# Side-chain replacements in a minibinder against UPF0235 protein AUI53_06275

The binder covers a surface of the bacterial UPF0235 protein AUI53_06275 where the two ends of the chain lie together. The N-terminus supplies a loop and a short stretch of strand, and the C-terminus supplies a helix and the tail that follows it. Methionine, leucine and valine side chains give the patch a nonpolar character, with glutamines and glutamates among them.

Target sequence: MLEMQEKNGAVIVGVRVQPRASRNEIAGEWEGALRVRLQVPPVDDRANEALIEFLARILKISRSAVRILSGERSRTKRVELSGVMPQQVVALLVHEA

The starting design is a helical minibinder of 93 residues that meets this surface with its first and third helices.

Starting sequence: DDARILRLQIRIMSRLVELFKHVARTGKPVTRAERQRVMAETRRIFRENRVTPAEKQRIKRVLKQFLGAFHAMTSNPLLKQLADQLKALTDKL

Here is the predicted structure of the unmutated complex.
Amino acid sequence: MLEMQEKNGAVIVGVRVQPRASRNEIAGEWEGALRVRLQVPPVDDRANEALIEFLARILKISRSAVRILSGERSRTKRVELSGVMPQQVVALLVHEA
Amino acid sequence: DDARILRLQIRIMSRLVELFKHVARTGKPVTRAERQRVMAETRRIFRENRVTPAEKQRIKRVLKQFLGAFHAMTSNPLLKQLADQLKALTDKL
């Protein structure tokens, strides 16, 4: 089950990044975190930028509404999503079949 | 309390996600018994967590928003049908 917090009009969720994927996609849930496959090499700066761009696109929010709070150099990150409701994040899990 | 209610909402929506995934994988509708089983589990969650009438209405509103958003996003008619069926059952909680 996804673990999320609501704080100041934002949702905070764990994200587990899998680089070197064939495409950007939501890959389910892993230990409370959202699994995200990214079409990037495993270079920290590129993976973070790709994650922000991908989440902003699929949630239809600005890039500035996506902030990495911790784990910039880790595959497991805490991400803040401003203006996003928890049900919007849970809905992302349905399309990853 | 807000964190508690959020955890219950996510728990219930996660069970609904599993039904949608099942239909997407199999191409077959869920049965009435399967839909009723999920609703019975939701009622049990309400009782075991002492969900108040006001909290229940908050949870139901979020569940209907979730189901409505998903109905709008999918082009799969079986998933649209399931979303409508679950939305109607949510009203009866």

All structures and effects on binding described here are computed by a prediction model, and none is measured in the laboratory. Each round makes one or two replacements in the template, meaning the best binder so far, and compares the result with it.

## Round 1: Met73→Arg

Replacing Met73 in helix 3 with arginine makes the modelled interaction much stronger. The methionine only grazes target His95, whereas the arginine hydrogen-bonds to the backbone of target Ala91 and Val94. Carbonyl groups near the end of a helix often lack partners within it, so a long side chain tipped with hydrogen-bond donors probably suits this spot. The variant becomes the template.

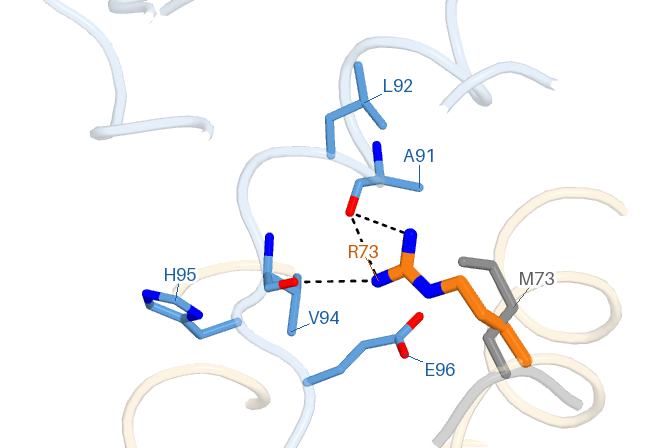
Met73→Arg, with the old side chain in gray, the new one in orange, and target Ala91, Leu92, Val94, His95 and Glu96 in blue. These views use one predicted model apiece and draw its polar contacts as dashes; the text counts only contacts that most of the models share.

## Round 2: Leu6→His/Arg11→Leu

With Leu6→His/Arg11→Leu in helix 1, predicted affinity falls sharply. In the template, Leu6 rests against target Gln5 and Pro86, and Arg11 against target Met1. The model cannot place the variant reliably, so there are no new contacts to interpret. A polar histidine may be a poor substitute for leucine, but either replacement could be responsible, and neither is kept.

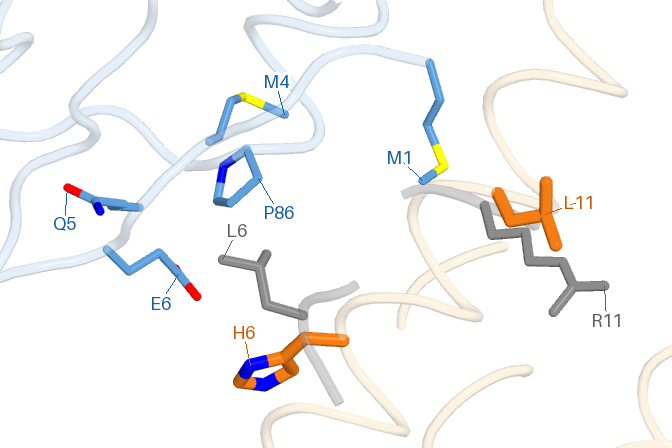
Leu6→His/Arg11→Leu beside target Met1, Met4, Gln5, Glu6 and Pro86.

## Round 3: Ser14→Leu/Arg73→Tyr

The pair Ser14→Leu/Arg73→Tyr is strongly disfavored by the calculation. In helix 1, Leu14 settles against target Met1, which serine only brushed, and binder Val17 gains contact with target Leu93. Tyr73, however, loses the arginine's backbone hydrogen bonds and finds no lasting partner. That loss seems to outweigh the added packing, and the template stands.

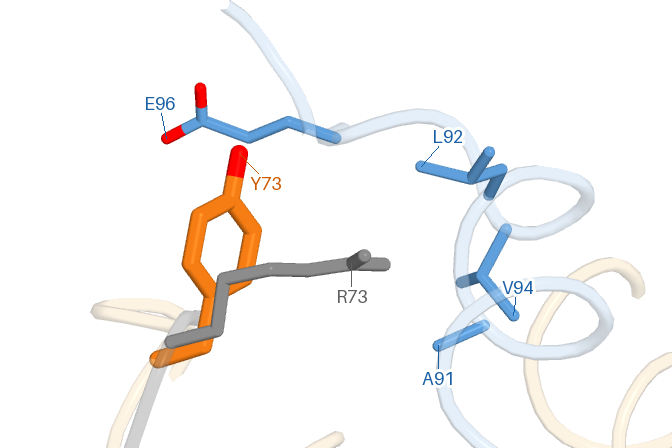
Arg73→Tyr beside target Ala91, Leu92, Val94 and Glu96.

## Round 4: Val30→Ala/Ala69→Ile

Val30→Ala/Ala69→Ile gives a design that is more likely to bind, by the model. Position 30 lies in a loop and engages the target with neither side chain. In helix 3, Ile69 reaches target Gln87 and Gln88, where alanine made no sustained contact. The larger side chain is the likelier source of the gain, although it is not tested alone. Both replacements join Arg73 in the template.

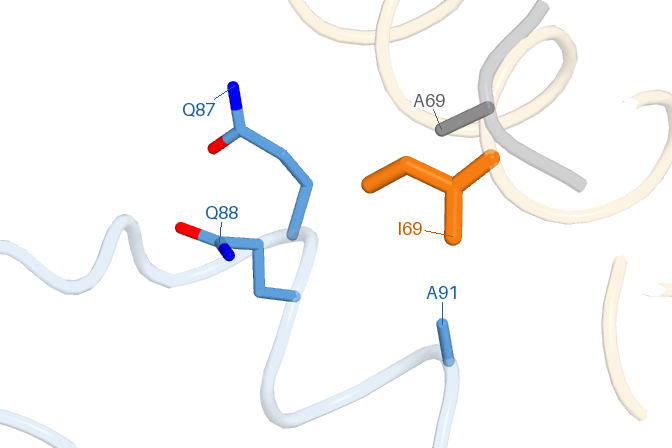
Ala69→Ile with target Gln87, Gln88 and Ala91.

## Round 5: Leu16→Met

Changing Leu16 to methionine leaves predicted affinity about the same. Although helix 1 is part of the interface, neither side chain at this position keeps contact with the target. The template retains leucine.

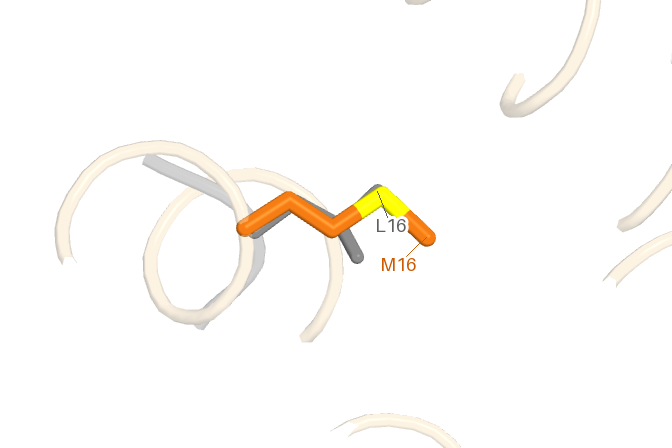
Leu16→Met, with no target residue near enough to be drawn.

## Round 6: Arg11→Leu/Ile69→Ala

After Arg11→Leu/Ile69→Ala, the modelled interaction gets much weaker. Leu11 still lies against target Met1, as the arginine did, but Ala69 gives up the packing with target Gln87 and Gln88. This agrees with round 4 in suggesting that bulk at position 69 matters. Leu11 also appears in the disfavored pair of round 2 and may share the blame. Both replacements are dropped.

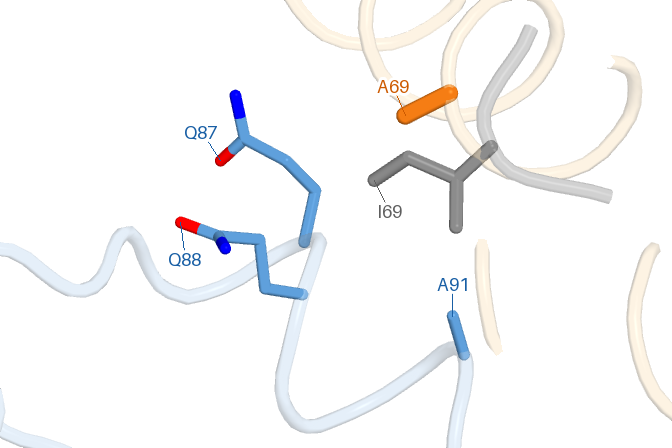
Ile69→Ala with target Gln87, Gln88 and Ala91.

## Round 7: Val17→Trp/Phe66→Thr

A binder carrying Val17→Trp/Phe66→Thr is far less likely to bind, by the model. In the template, Val17 of helix 1 meets target Val94, and Phe66 of helix 3 covers target Gln87, Val90 and Ala91. No dependable arrangement emerges for the variant, which is set aside. Tryptophan may crowd one site while threonine underfills the other, but there are no contacts to confirm this.

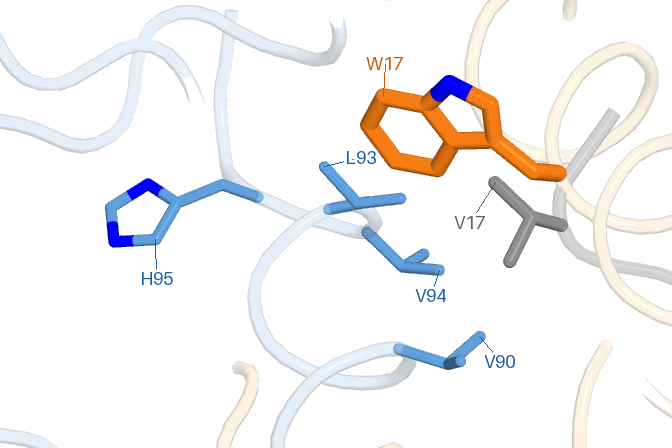
Val17→Trp near target Val90, Leu93, Val94 and His95.

## Round 8: Phe66→Ser

Phe66→Ser alone causes a large fall in predicted affinity. Where the ring spanned target Gln87, Val90 and Ala91, serine merely skims the glutamine. The effect spreads: binder Ile10 loses target Leu2, and binder Arg73 loses its hydrogen bond to the backbone of target Val94. The ring thus appears both to bury nonpolar surface and to help seat the rest of the interface. Phe66 stays.

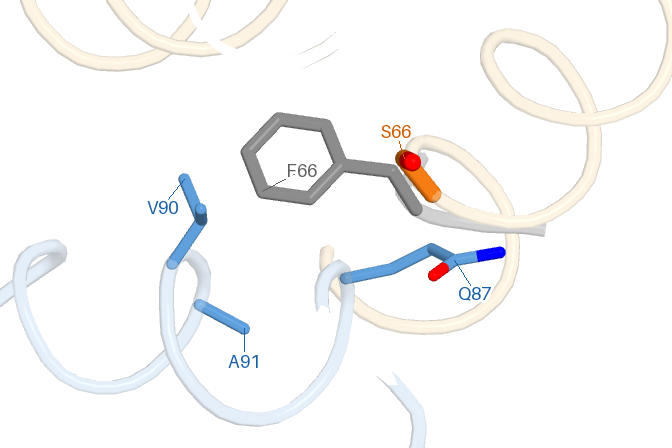
Phe66→Ser facing target Gln87, Val90 and Ala91.

## Round 9: Asp84→Glu/Ala88→Arg

Asp84→Glu/Ala88→Arg, in the binder's helix 4, is neither favored nor disfavored by the calculation. These positions have no persistent contact with the target before or after, which probably explains why even an added charge matters little. The template is unchanged.

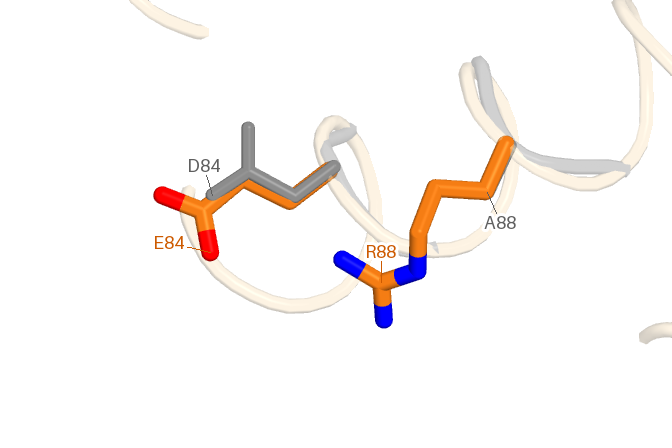
Asp84→Glu/Ala88→Arg, with no target residue close enough to show.

## Round 10: Gln65→Asn/Ser75→Leu

With Gln65→Asn/Ser75→Leu, the modelled interaction holds about level. In helix 3, the shorter amide of Asn65 preserves the hydrogen bond to target Gln87. In the following loop, Ser75 lightly touches target Glu96 and Ala97, and leucine brushes only the glutamate. Little changes at the interface, and neither replacement is carried forward.

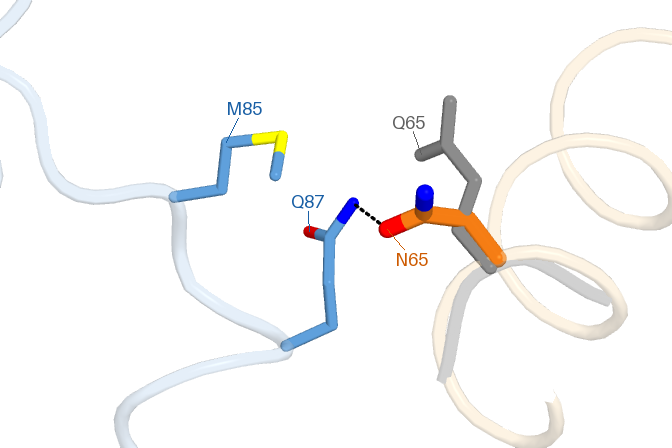
Gln65→Asn beside target Met85 and Gln87.

## Round 11: Val17→Asn/Arg73→Tyr

Combining Val17→Asn with Arg73→Tyr weakens the modelled interaction greatly. Asn17 keeps valine's contact with target Val94 and adds a hydrogen bond to the backbone of target Val90. Tyr73 trades the arginine's hydrogen bonds for a glancing contact with target Gln88, against which binder Ile69 no longer packs. Tyrosine is the factor shared with round 3 and so the main suspect, though burying a polar asparagine could also be costly. The pair is not kept.

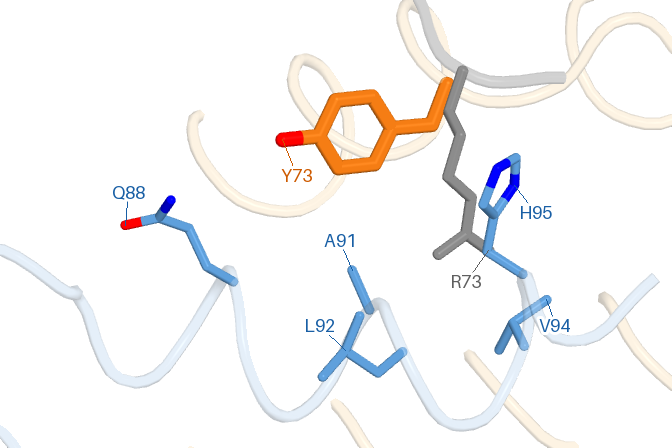
Arg73→Tyr with target Gln88, Ala91, Leu92, Val94 and His95.

## Round 12: Arg35→Gln/Val62→Ala

Arg35→Gln/Val62→Ala scarcely moves predicted affinity. Position 35, in helix 2, stays out of the interface. In helix 3, Ala62 sits against target Gln87, which valine only grazes in the template, but this contact brings no evident benefit. The template remains as it is.

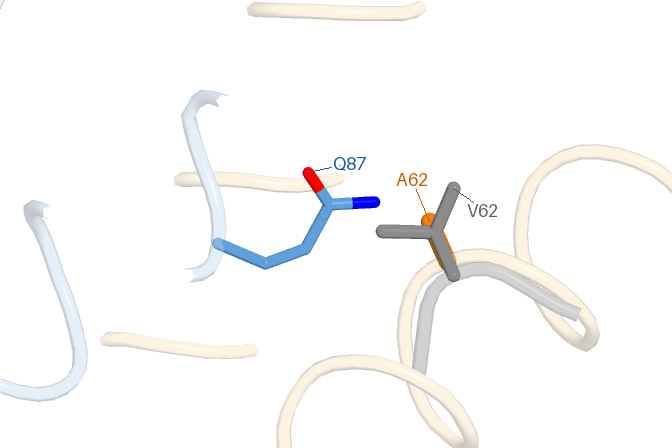
Val62→Ala next to target Gln87.

## Round 13: Arg37→Ala

The Arg37→Ala variant is about as likely to bind as the template, by the model. Neither residue at this helix 2 position holds on to the target, so the charge seems dispensable for the interface. The replacement is not adopted.

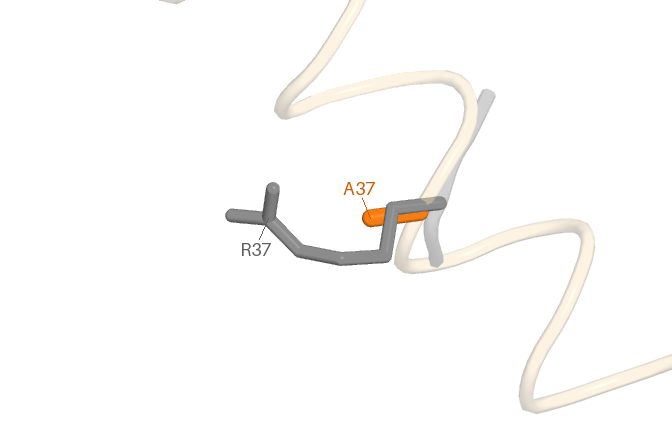
Arg37→Ala, with no target residue within drawing range.

## Round 14: Lys21→Arg/Thr90→Ile

Lys21→Arg/Thr90→Ile makes little difference to the modelled interaction. At position 21 in helix 1, lysine and arginine alike just reach target Leu93, while binder position 90 in helix 4 has no regular partner on the target in either form. The template carries on unaltered.

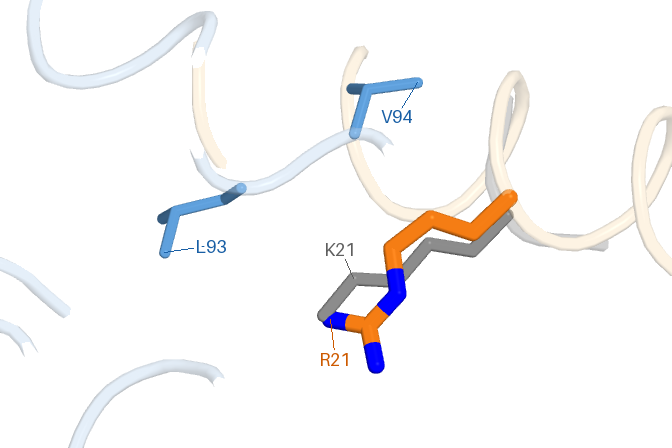
Lys21→Arg near target Leu93 and Val94.

## Round 15: Ile69→Val/Arg73→Gly

On making Ile69→Val/Arg73→Gly, predicted affinity falls steeply. Valine loses the packing against target Gln87 and Gln88 and only skims target Ala91. Glycine has no side chain with which to reach the target backbone, and it may also destabilize helix 3. The two effects cannot be separated here, and the template keeps Ile69 and Arg73.

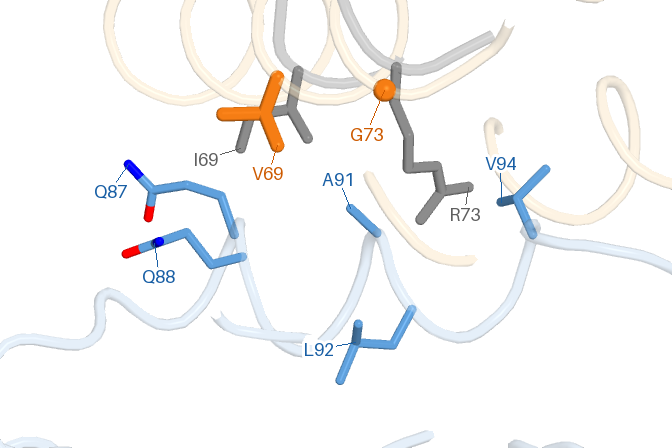
Ile69→Val/Arg73→Gly with target Gln87, Gln88, Ala91, Leu92 and Val94.

## Round 16: Ile10→Phe/Ser75→Phe

Ile10→Phe/Ser75→Phe is heavily disfavored by the calculation. In helix 1, Ile10 fits against target Met1, Leu2 and Met4. Phenylalanine keeps the methionines but exchanges target Leu2 for target Pro86, and binder Leu6 loses target Gln5. Phe75 only brushes target Glu96. Since position 75 accepts leucine in round 10, disturbed packing around position 10 is the more plausible cause, though it is not isolated. Neither replacement is retained.

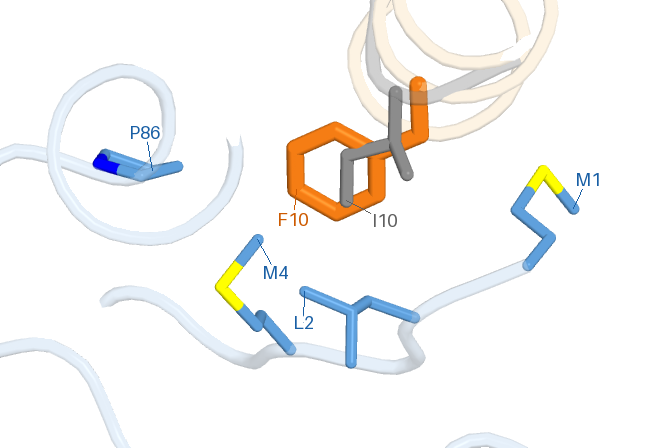
Ile10→Phe among target Met1, Leu2, Met4 and Pro86.

## The design with Val30→Ala/Ala69→Ile/Met73→Arg

The best design of the series is the template formed in round 4. Its predicted affinity is far higher than that of the starting design, and its interface is modelled with confidence.

Final sequence: DDARILRLQIRIMSRLVELFKHVARTGKPATRAERQRVMAETRRIFRENRVTPAEKQRIKRVLKQFLGIFHARTSNPLLKQLADQLKALTDKL

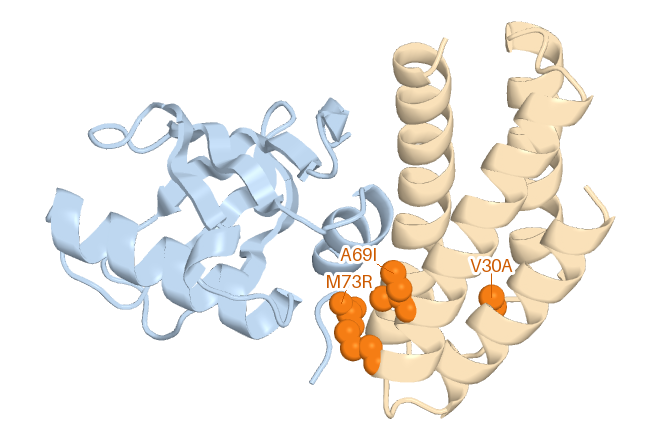
The whole final complex, with the target in pale blue, the binder in pale orange and the side chains of Val30→Ala/Ala69→Ile/Met73→Arg as orange spheres.

## What this target wants from a binder

The predictions favor a binder that packs along the target's C-terminal helix and donates hydrogen bonds to the backbone at its end. The clearest evidence, from single replacements, supports arginine at binder position 73 and the large nonpolar ring of phenylalanine at position 66. Paired replacements suggest that position 69 needs a nonpolar side chain with the bulk of isoleucine.

In the favored design, binder Leu6, Ile10 and Arg11 cover the target's N-terminal segment, while binder Met13, Val17, Phe20 and Phe70 form a nonpolar face over target Val90 and Val94. An amide at binder position 65, either glutamine or asparagine, hydrogen-bonds to target Gln87. Binder Thr74 hydrogen-bonds to target Glu96 and binder Leu79 rests against it, although neither is varied.

The predictions argue against shrinking positions 66 or 69 and against giving up Arg73. Less certainly, because these replacements come only in pairs, they also discourage histidine at 6, phenylalanine at 10, leucine at 11, and tryptophan or asparagine at 17. Replacements confined to the rim of the interface or beyond it leave predicted affinity about where it is.